Client: The target is a YhcH/YjgK/YiaL family protein, with this sequence: MMLCDLQDWAREKHAFHPIIHQAIAFIERTDFATLQPGKIDIIPGKMFCLLQEMSTVPAQQMRPESHFDHVDVQYLLQGEETIGVARRRGDEPVAEERRHHDIVFYQKVQNEMAVPLLPGTFAVFFPHDLHRPCCQTHGECFIRKAVIKIHLSLFTEPQS

The starting minibinder is: RNYKAVFEEFIGHFRFQVIIDQDTGNVRIAALDKYTGESIIRIVPRGEWEEGLKEVEEGLRAAGEEEAAERVAELRDEVREALARQ

A model of the two together, with the target as the first chain:
């Protein structure tokens, strides 16, 4: 799991894989204020953005989740959100698996940490980063976020 | 954006929302697929919210989402009450 503010990106980007640079470049060039919630393809079949809007809920109403084939870059546009984060140990009881949507939900996780996000913060979740999104920080809050899904194959391909 | 969510419900794989744009008073009624990001969205003047709701229901039926469409149709009184509290 990686955590960064976009305002610090220029000084910290050397620590990030070049494919994450492409995801951040998409965020930087996109005028999200003109868009409705929906899907935006960046690299067809390999990288796309979900623009999402929702109200945060108490953490116990959300399930921890992970992805098999994609890395998430979650960028908060508006409001405040807490994401619960735990590294996968391999013994977590599965609640539901939706393989065709590349998602697994867990009944519970151990050693979960609360990660508060503000507008301009982004987090990177690898397949072993279990994350419980949409949790309240200071009560119910309407949020907007960009979730960029990056297929794992892009991390192993030669970069031009 | 100065939006206020006045009603939200998970309906299968959709997030159903009714939102007021507090600057214009317009109502946005949406069914958002929480996995694919595909969406059915209608923005109407506040007094036309029932027509907007019907259009979202019909959009769901046209997409083959009969169970979600039925739930949206059942929510009319709840949406009316949520809007009236604003």
């Amino acid at each position: 799991m990686m955590l960064c503010d976009l305002q610090d990106w220029a000084r910290e980007k050397h620590a990030f894989h070049p494919i994450i640079h492409q995801a951040i470049a998409f965020i930087e060039r996109t005028d999200f204020a003109t868009l409705q919630p929906g899907k935006i393809d960046i690299i067809p079949g390999k990288m796309f953005c979900l623009l999402q809007e929702m109200s945060t809920v108490p953490a116990q109403q959300m399930r921890p989740e992970s992805h098999f084939d994609h890395v998430d870059v979650q960028y908060l546009l508006q409001g405040e959100e807490t994401i619960g984060v735990a590294r996968r140990r391999g013994d977590e009881p599965v609640a539901e698996e939706r393989r065709h949507h590349d998602i697994v939900f867990y009944q519970k996780v151990q050693n979960e940490m609360a990660v508060p996000l503000l507008p301009g913060t982004f987090a990177v979740f690898f397949p072993h980063d279990l994350h419980r999104p949409c949790c309240q920080t200071h009560g119910e809050c309407f949020i907007r976020k960009a979730v960029i899904k990056i297929h794992l194959s892009l991390f192993t391909e030669p970069q031009s | 954006r100065n939006y206020k969510a006045v009603f939200e419900e998970f309906i299968g794989h959709f997030r159903f929302q009714v939102i007021i744009d507090q600057d214009t008073g317009n109502v946005r009624i949406a069914a958002l697929d929480k996995y694919t990001g595909e969406s059915i969205i209608r923005i109407v003047p506040r007094g036309e919210w029932e027509e907007g709701l019907k259009e979202v229901e019909e959009g769901l039926r046209a997409a083959g989402e009969e169970e979600a469409a039925e739930r949206v149709a059942e929510l009319r009184d709840e949406v009316r009450e949520a809007l009236a509290r604003q």

Consultant: All the structures and binding outcomes here are computed predictions rather than measurements.

Client: The first round is L32M in the binder. Is my colleague right that it should bind more poorly than our reference, the starting design?

Consultant: Yes, it is predicted to bind far more poorly. L32, on the binder's third strand, rests against target P37, but with methionine there is no reliable bound arrangement. Both side chains are hydrophobic, so leucine's compact, branched shape may matter, either against the proline or within the binder's own fold. The start remains the reference.

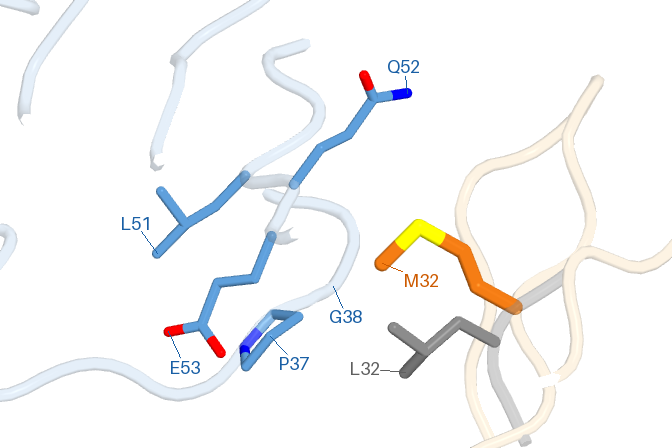
Binder substitution L32M near target P37, Q52 and E53, with the old side chain gray, the new one orange and target residues blue. In every panel, a dashed line is a polar contact in that particular model; the text goes by what most predictions agree on, which may be fewer bonds.

Client: In the computational model, does A5L tighten or loosen the complex?

Consultant: It tightens the modelled complex. Alanine on the binder's first strand touches target F142, and leucine keeps the same partner. A larger hydrophobic side chain probably covers the aromatic ring more fully. A5L becomes part of the reference.

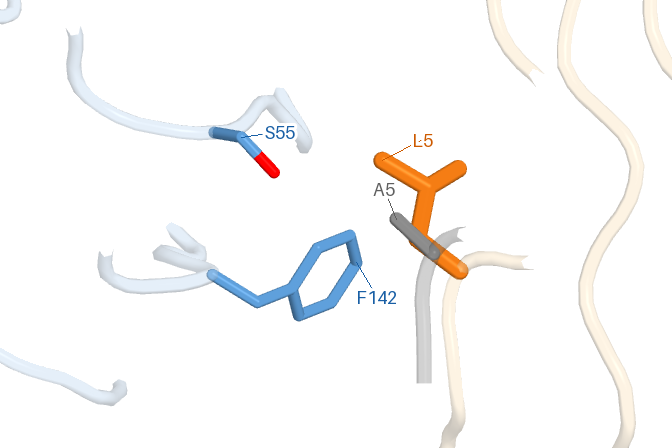
Binder substitution A5L beside target S55 and F142.

Client: Does R28H weaken or strengthen the predicted association?

Consultant: It weakens it greatly. From the third strand, binder R28 forms a salt bridge with target E53, hydrogen bonds to target Q36 and lies against target P37. The histidine variant cannot be placed on the target with confidence. Histidine is shorter and mostly uncharged at neutral pH, so it likely lacks both the reach and the charge for this job. R28 stays.

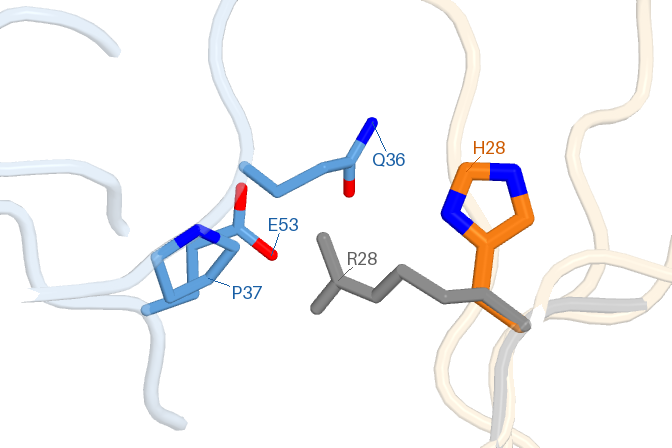
Binder substitution R28H, laid onto the earlier design's pose, with target Q36, P37 and E53.

Client: Would Y35S bind better or worse than the reference?

Consultant: Worse, by prediction. Y35 sits in a binder loop, hydrogen bonding to target R98 and nestling against target R98, H101 and F105. Serine keeps the contacts with R98 and H101 but loses F105, which suggests that the tyrosine ring supplies useful packing.

The binder also shifts: its L5 gains target S55 and E140, while its R1 leaves target A33 and R144. The cost may therefore not be purely local. We keep Y35.

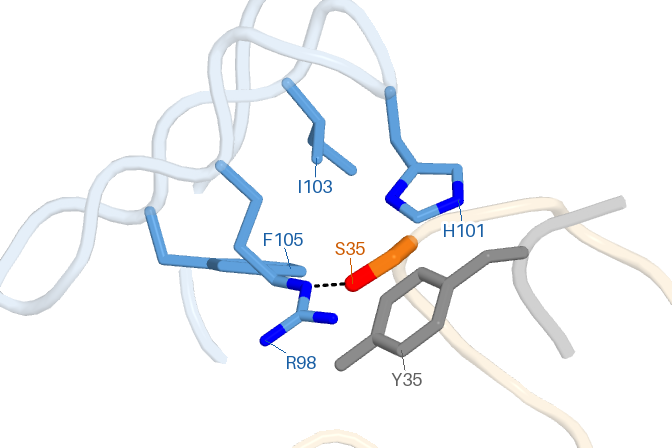
Binder substitution Y35S among target R98, H101, I103 and F105.

Client: My colleague expects R28S to bind more poorly than the reference. What is your opinion?

Consultant: The prediction agrees, and the loss is large. No dependable complex emerges. Serine can hydrogen bond, but it is neutral and presumably too short to replace arginine's contacts with target Q36, P37 and E53. Polarity alone seems insufficient here, and the reference is unchanged.

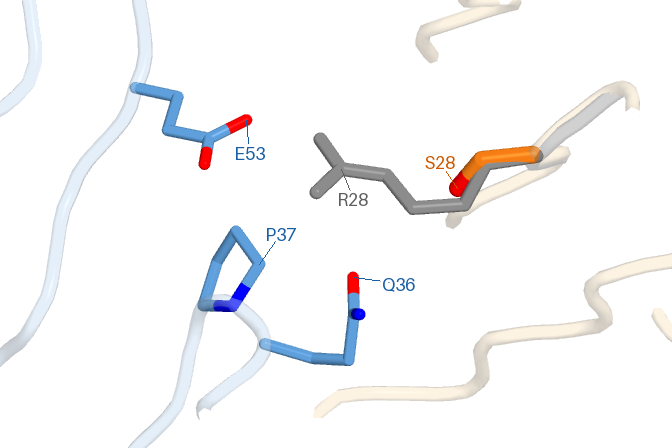
Binder substitution R28S, laid onto the earlier design's pose, with target Q36, P37 and E53.

Client: Does E8K tighten or loosen the modelled complex?

Consultant: It tightens it. Glutamate on the first strand only grazes target M54 and S55, whereas lysine hydrogen bonds to target Q61. The binder also settles differently, bringing its L5 against target S55 and E140 and its R15 against target M62, while its R1 loses target A33 and R144.

Removing a negative charge from a strand that approaches target E140 may help, as may the new placement, so I would not single out the hydrogen bond. E8K joins A5L in the reference.

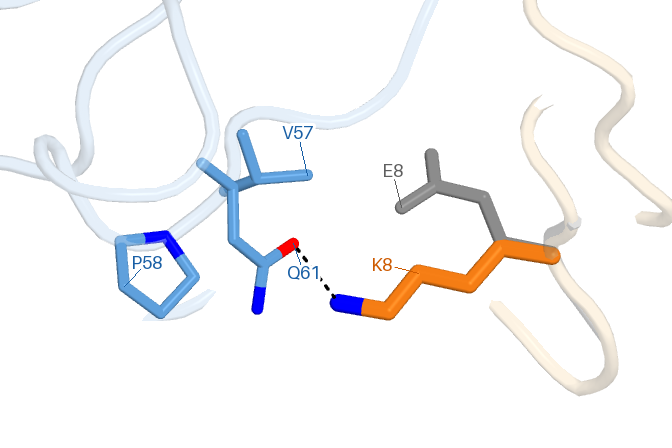
Binder substitution E8K, with the old binder laid onto the new pose, near target V57, P58 and Q61.

Client: Is Q17R expected to weaken or strengthen the association?

Consultant: To weaken it severely. Q17, on the binder's second strand, lies against target S55 and hydrogen bonds to its backbone. With arginine, the model finds no convincing way to seat the binder. My inference is that a long, charged side chain is hard to accommodate so close to the target's strand. Q17 is retained.

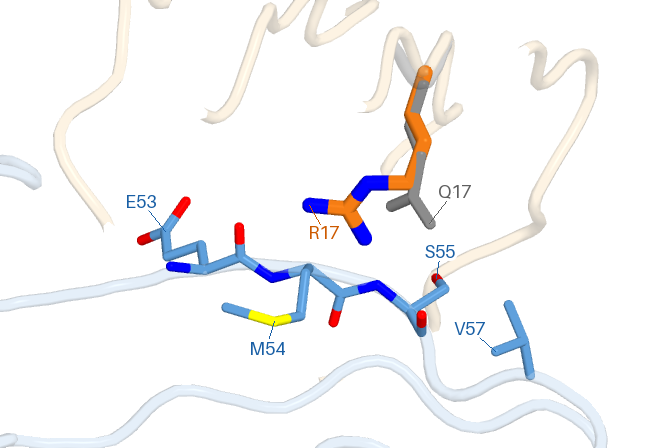
Binder substitution Q17R, laid onto the earlier design's pose, with target E53, M54, S55 and V57.

Client: Would I19H bind better or worse than the reference?

Consultant: Far better, according to the prediction. Isoleucine on the second strand packs against target F142. Histidine preserves that contact and adds a hydrogen bond to target S55. A flat ring with polar nitrogens plausibly suits a spot where an aromatic side chain neighbors a serine.

Binder R1 also gains a salt bridge to target E53, a hydrogen bond from its backbone to target Q78 and contact with target F142. The reference now carries A5L, E8K and I19H.

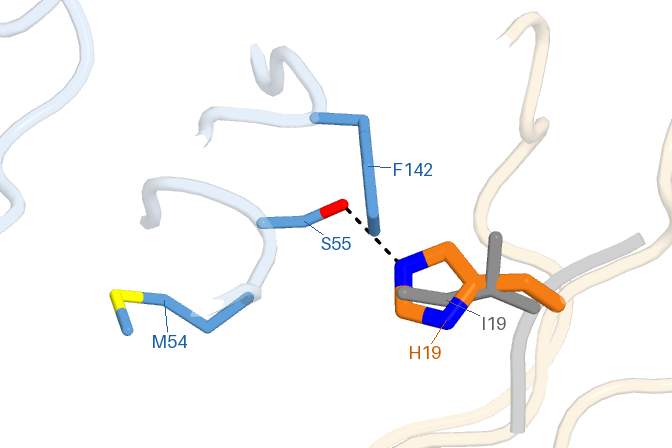
Binder substitution I19H beside target M54, S55 and F142.

Client: Is it true, as my colleague thinks, that R1L binds more poorly?

Consultant: No, predicted binding is comparable. At the binder's N terminus, R1 pairs with target E53 and hydrogen bonds to the backbone of target L35, but it also sits near the positive charge of target R144. Leucine gives up those attractions and that repulsion, while keeping the backbone bond to target Q78 and the packing against target F142 and R144. Binder R28 also loses its packing against target E53. The losses and the relief may offset each other. The reference keeps R1.

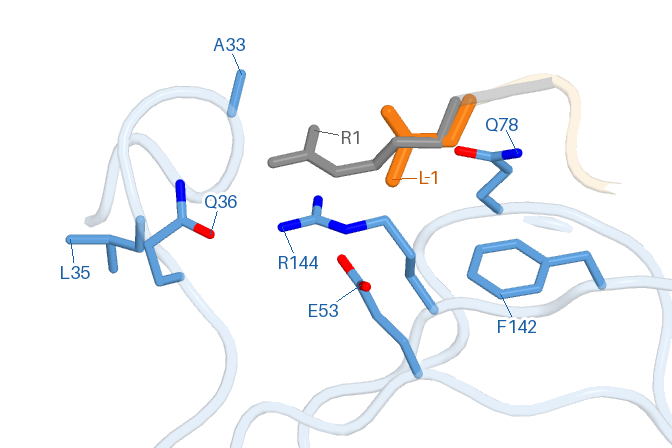
Binder substitution R1L near target L35, E53, Q78, F142 and R144.

Client: In the model, does Q17L tighten or loosen the complex?

Consultant: Neither; the modelled complex is about as tight. Leucine trades glutamine's hydrogen bond and packing at target S55 for contact with target M54. Elsewhere, binder K8 loses a salt bridge with target E140, and binder R15 leaves target M62 and C134.

Hydrophobic contact with the methionine may compensate. Since the hydrogen bond appears dispensable, arginine's trouble here more likely comes from its length or charge. We stay with Q17.

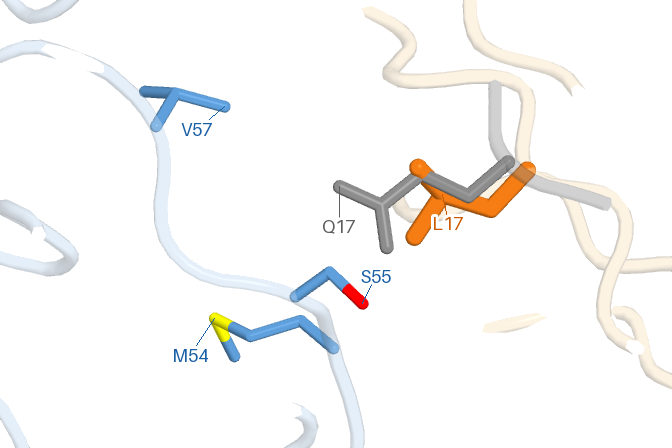
Binder substitution Q17L beside target M54, S55 and V57.

Client: Does R1Q weaken or strengthen the association?

Consultant: It does neither in the prediction. Glutamine makes no lasting contact with the target, so arginine's interactions with target L35, E53, Q78, F142 and R144 all disappear at no clear cost. Together with R1L, this suggests that the terminal residue contributes little overall, however well connected it looks. Chain ends are often mobile, which could be why. The reference stands.

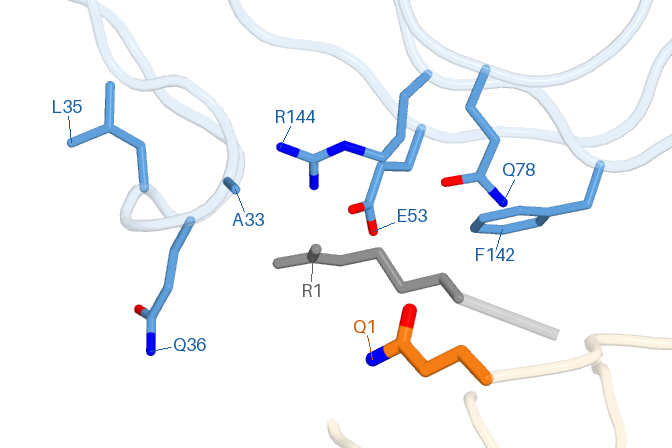
Binder substitution R1Q near target L35, E53, Q78, F142 and R144.

Client: Would R28E bind better or worse than the reference?

Consultant: Far worse, as modelled. In the current reference, binder R28 forms a salt bridge with target E53, hydrogen bonds to its backbone, and packs against both it and target F142. Glutamate replaces all this with a negative charge beside a negative charge, a likely source of repulsion.

Binder Q17 gains a bond to the backbone of target E53, and binder Y35 reaches target I103, but binder R1, K8 and F10 lose contacts with target R144, E140 and Q61, respectively. Like histidine and serine, glutamate points to a need for a long, positive side chain. R28 stays.

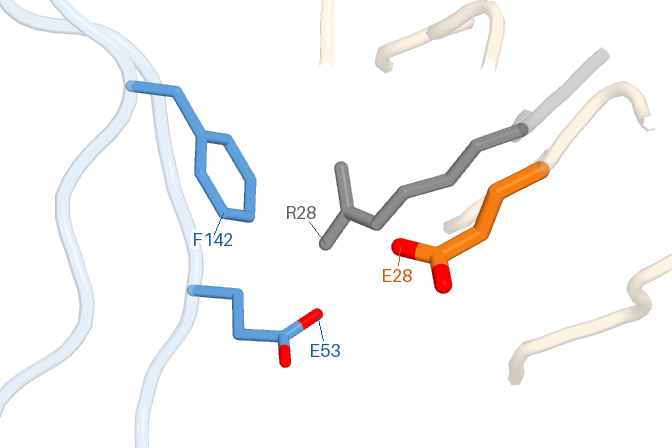
Binder substitution R28E beside target E53 and F142.

Client: My colleague suspects that K8M binds more poorly. Do you agree?

Consultant: No, computed binding is similar. Lysine touches target V57, hydrogen bonds to target Q61 and pairs with target E140. Methionine keeps only the V57 contact, and binder R28 loses its packing against target E53.

Because a neutral side chain does about as well, the benefit of E8K probably owes more to removing glutamate, or to packing against target V57, than to adding a positive charge. K8 remains in the reference.

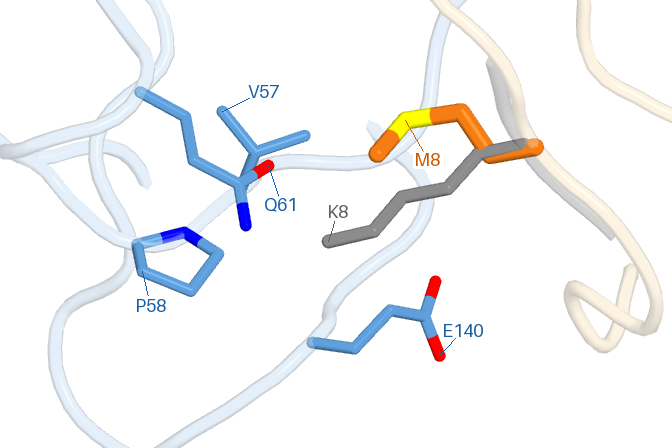
Binder substitution K8M near target V57, P58, Q61 and E140.

Client: Does F10I make the computed complex tighter or looser?

Consultant: Neither, to any clear degree. F10, on the binder's first strand, leans against target Q61 and M62, while the smaller isoleucine has no persistent target partner. That packing therefore seems to add little. We keep F10.

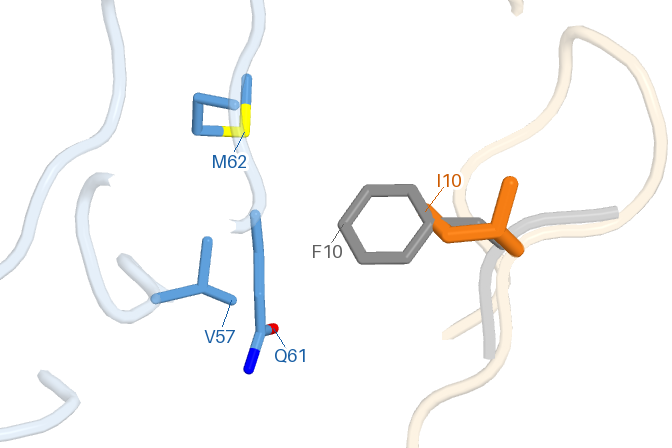
Binder substitution F10I near target V57, Q61 and M62.

Client: Does Y3W weaken or strengthen the association?

Consultant: Neither; predicted binding is about the same. Tyrosine on the first strand rests against target F142, and so does tryptophan. Meanwhile, binder R1 loses its backbone bond to target Q78 and its packing against target F142 and R144. Either ring seems to serve, with no net benefit from the larger one, so Y3 stays.

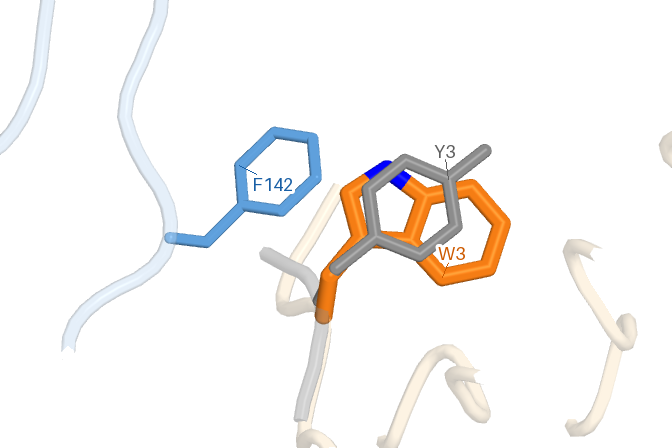
Binder substitution Y3W beside target F142.

Client: Which design comes out best overall?

Consultant: The one carrying A5L, E8K and I19H. It is predicted to bind far better than the start, and its interface is modelled with confidence. Its sequence is: RNYKLVFKEFIGHFRFQVHIDQDTGNVRIAALDKYTGESIIRIVPRGEWEEGLKEVEEGLRAAGEEEAAERVAELRDEVREALARQ

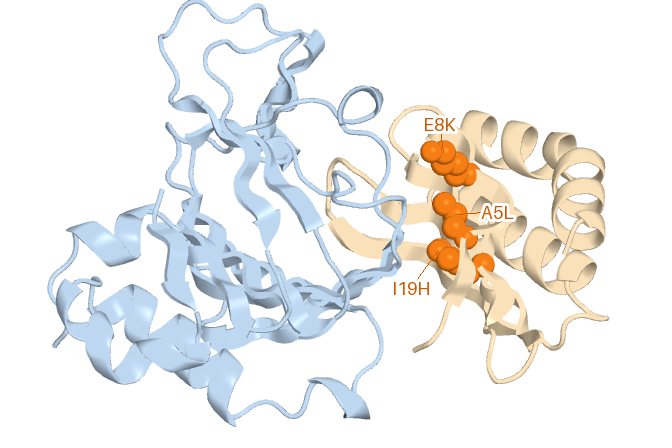
The whole final complex, with the target pale blue, the binder pale orange and the side chains from A5L, E8K and I19H as orange spheres.

Client: What does this target want from a binder?

Consultant: The predictions favor a binder whose strands cover target E53, S55 and F142. They call for arginine at binder position 28 to pair with target E53, and histidine at 19 to combine ring packing with a hydrogen bond. Leucine is preferred to alanine at 5. In the binder's loop, tyrosine at 35 covers a second patch around target R98, H101 and F105. Position 8 suits a long side chain without negative charge, either lysine or methionine.

There is latitude elsewhere in the binder, at least for single substitutions. Position 1 accepts arginine, leucine or glutamine, 3 takes tyrosine or tryptophan, 10 takes phenylalanine or isoleucine, and 17 takes glutamine or leucine.

The predictions disfavor histidine, serine or glutamate at binder position 28, arginine at 17, glutamate at 8 and serine at 35. They also favor leucine over methionine at 32, although that comparison comes from the starting design and the contacts do not explain the size of the effect.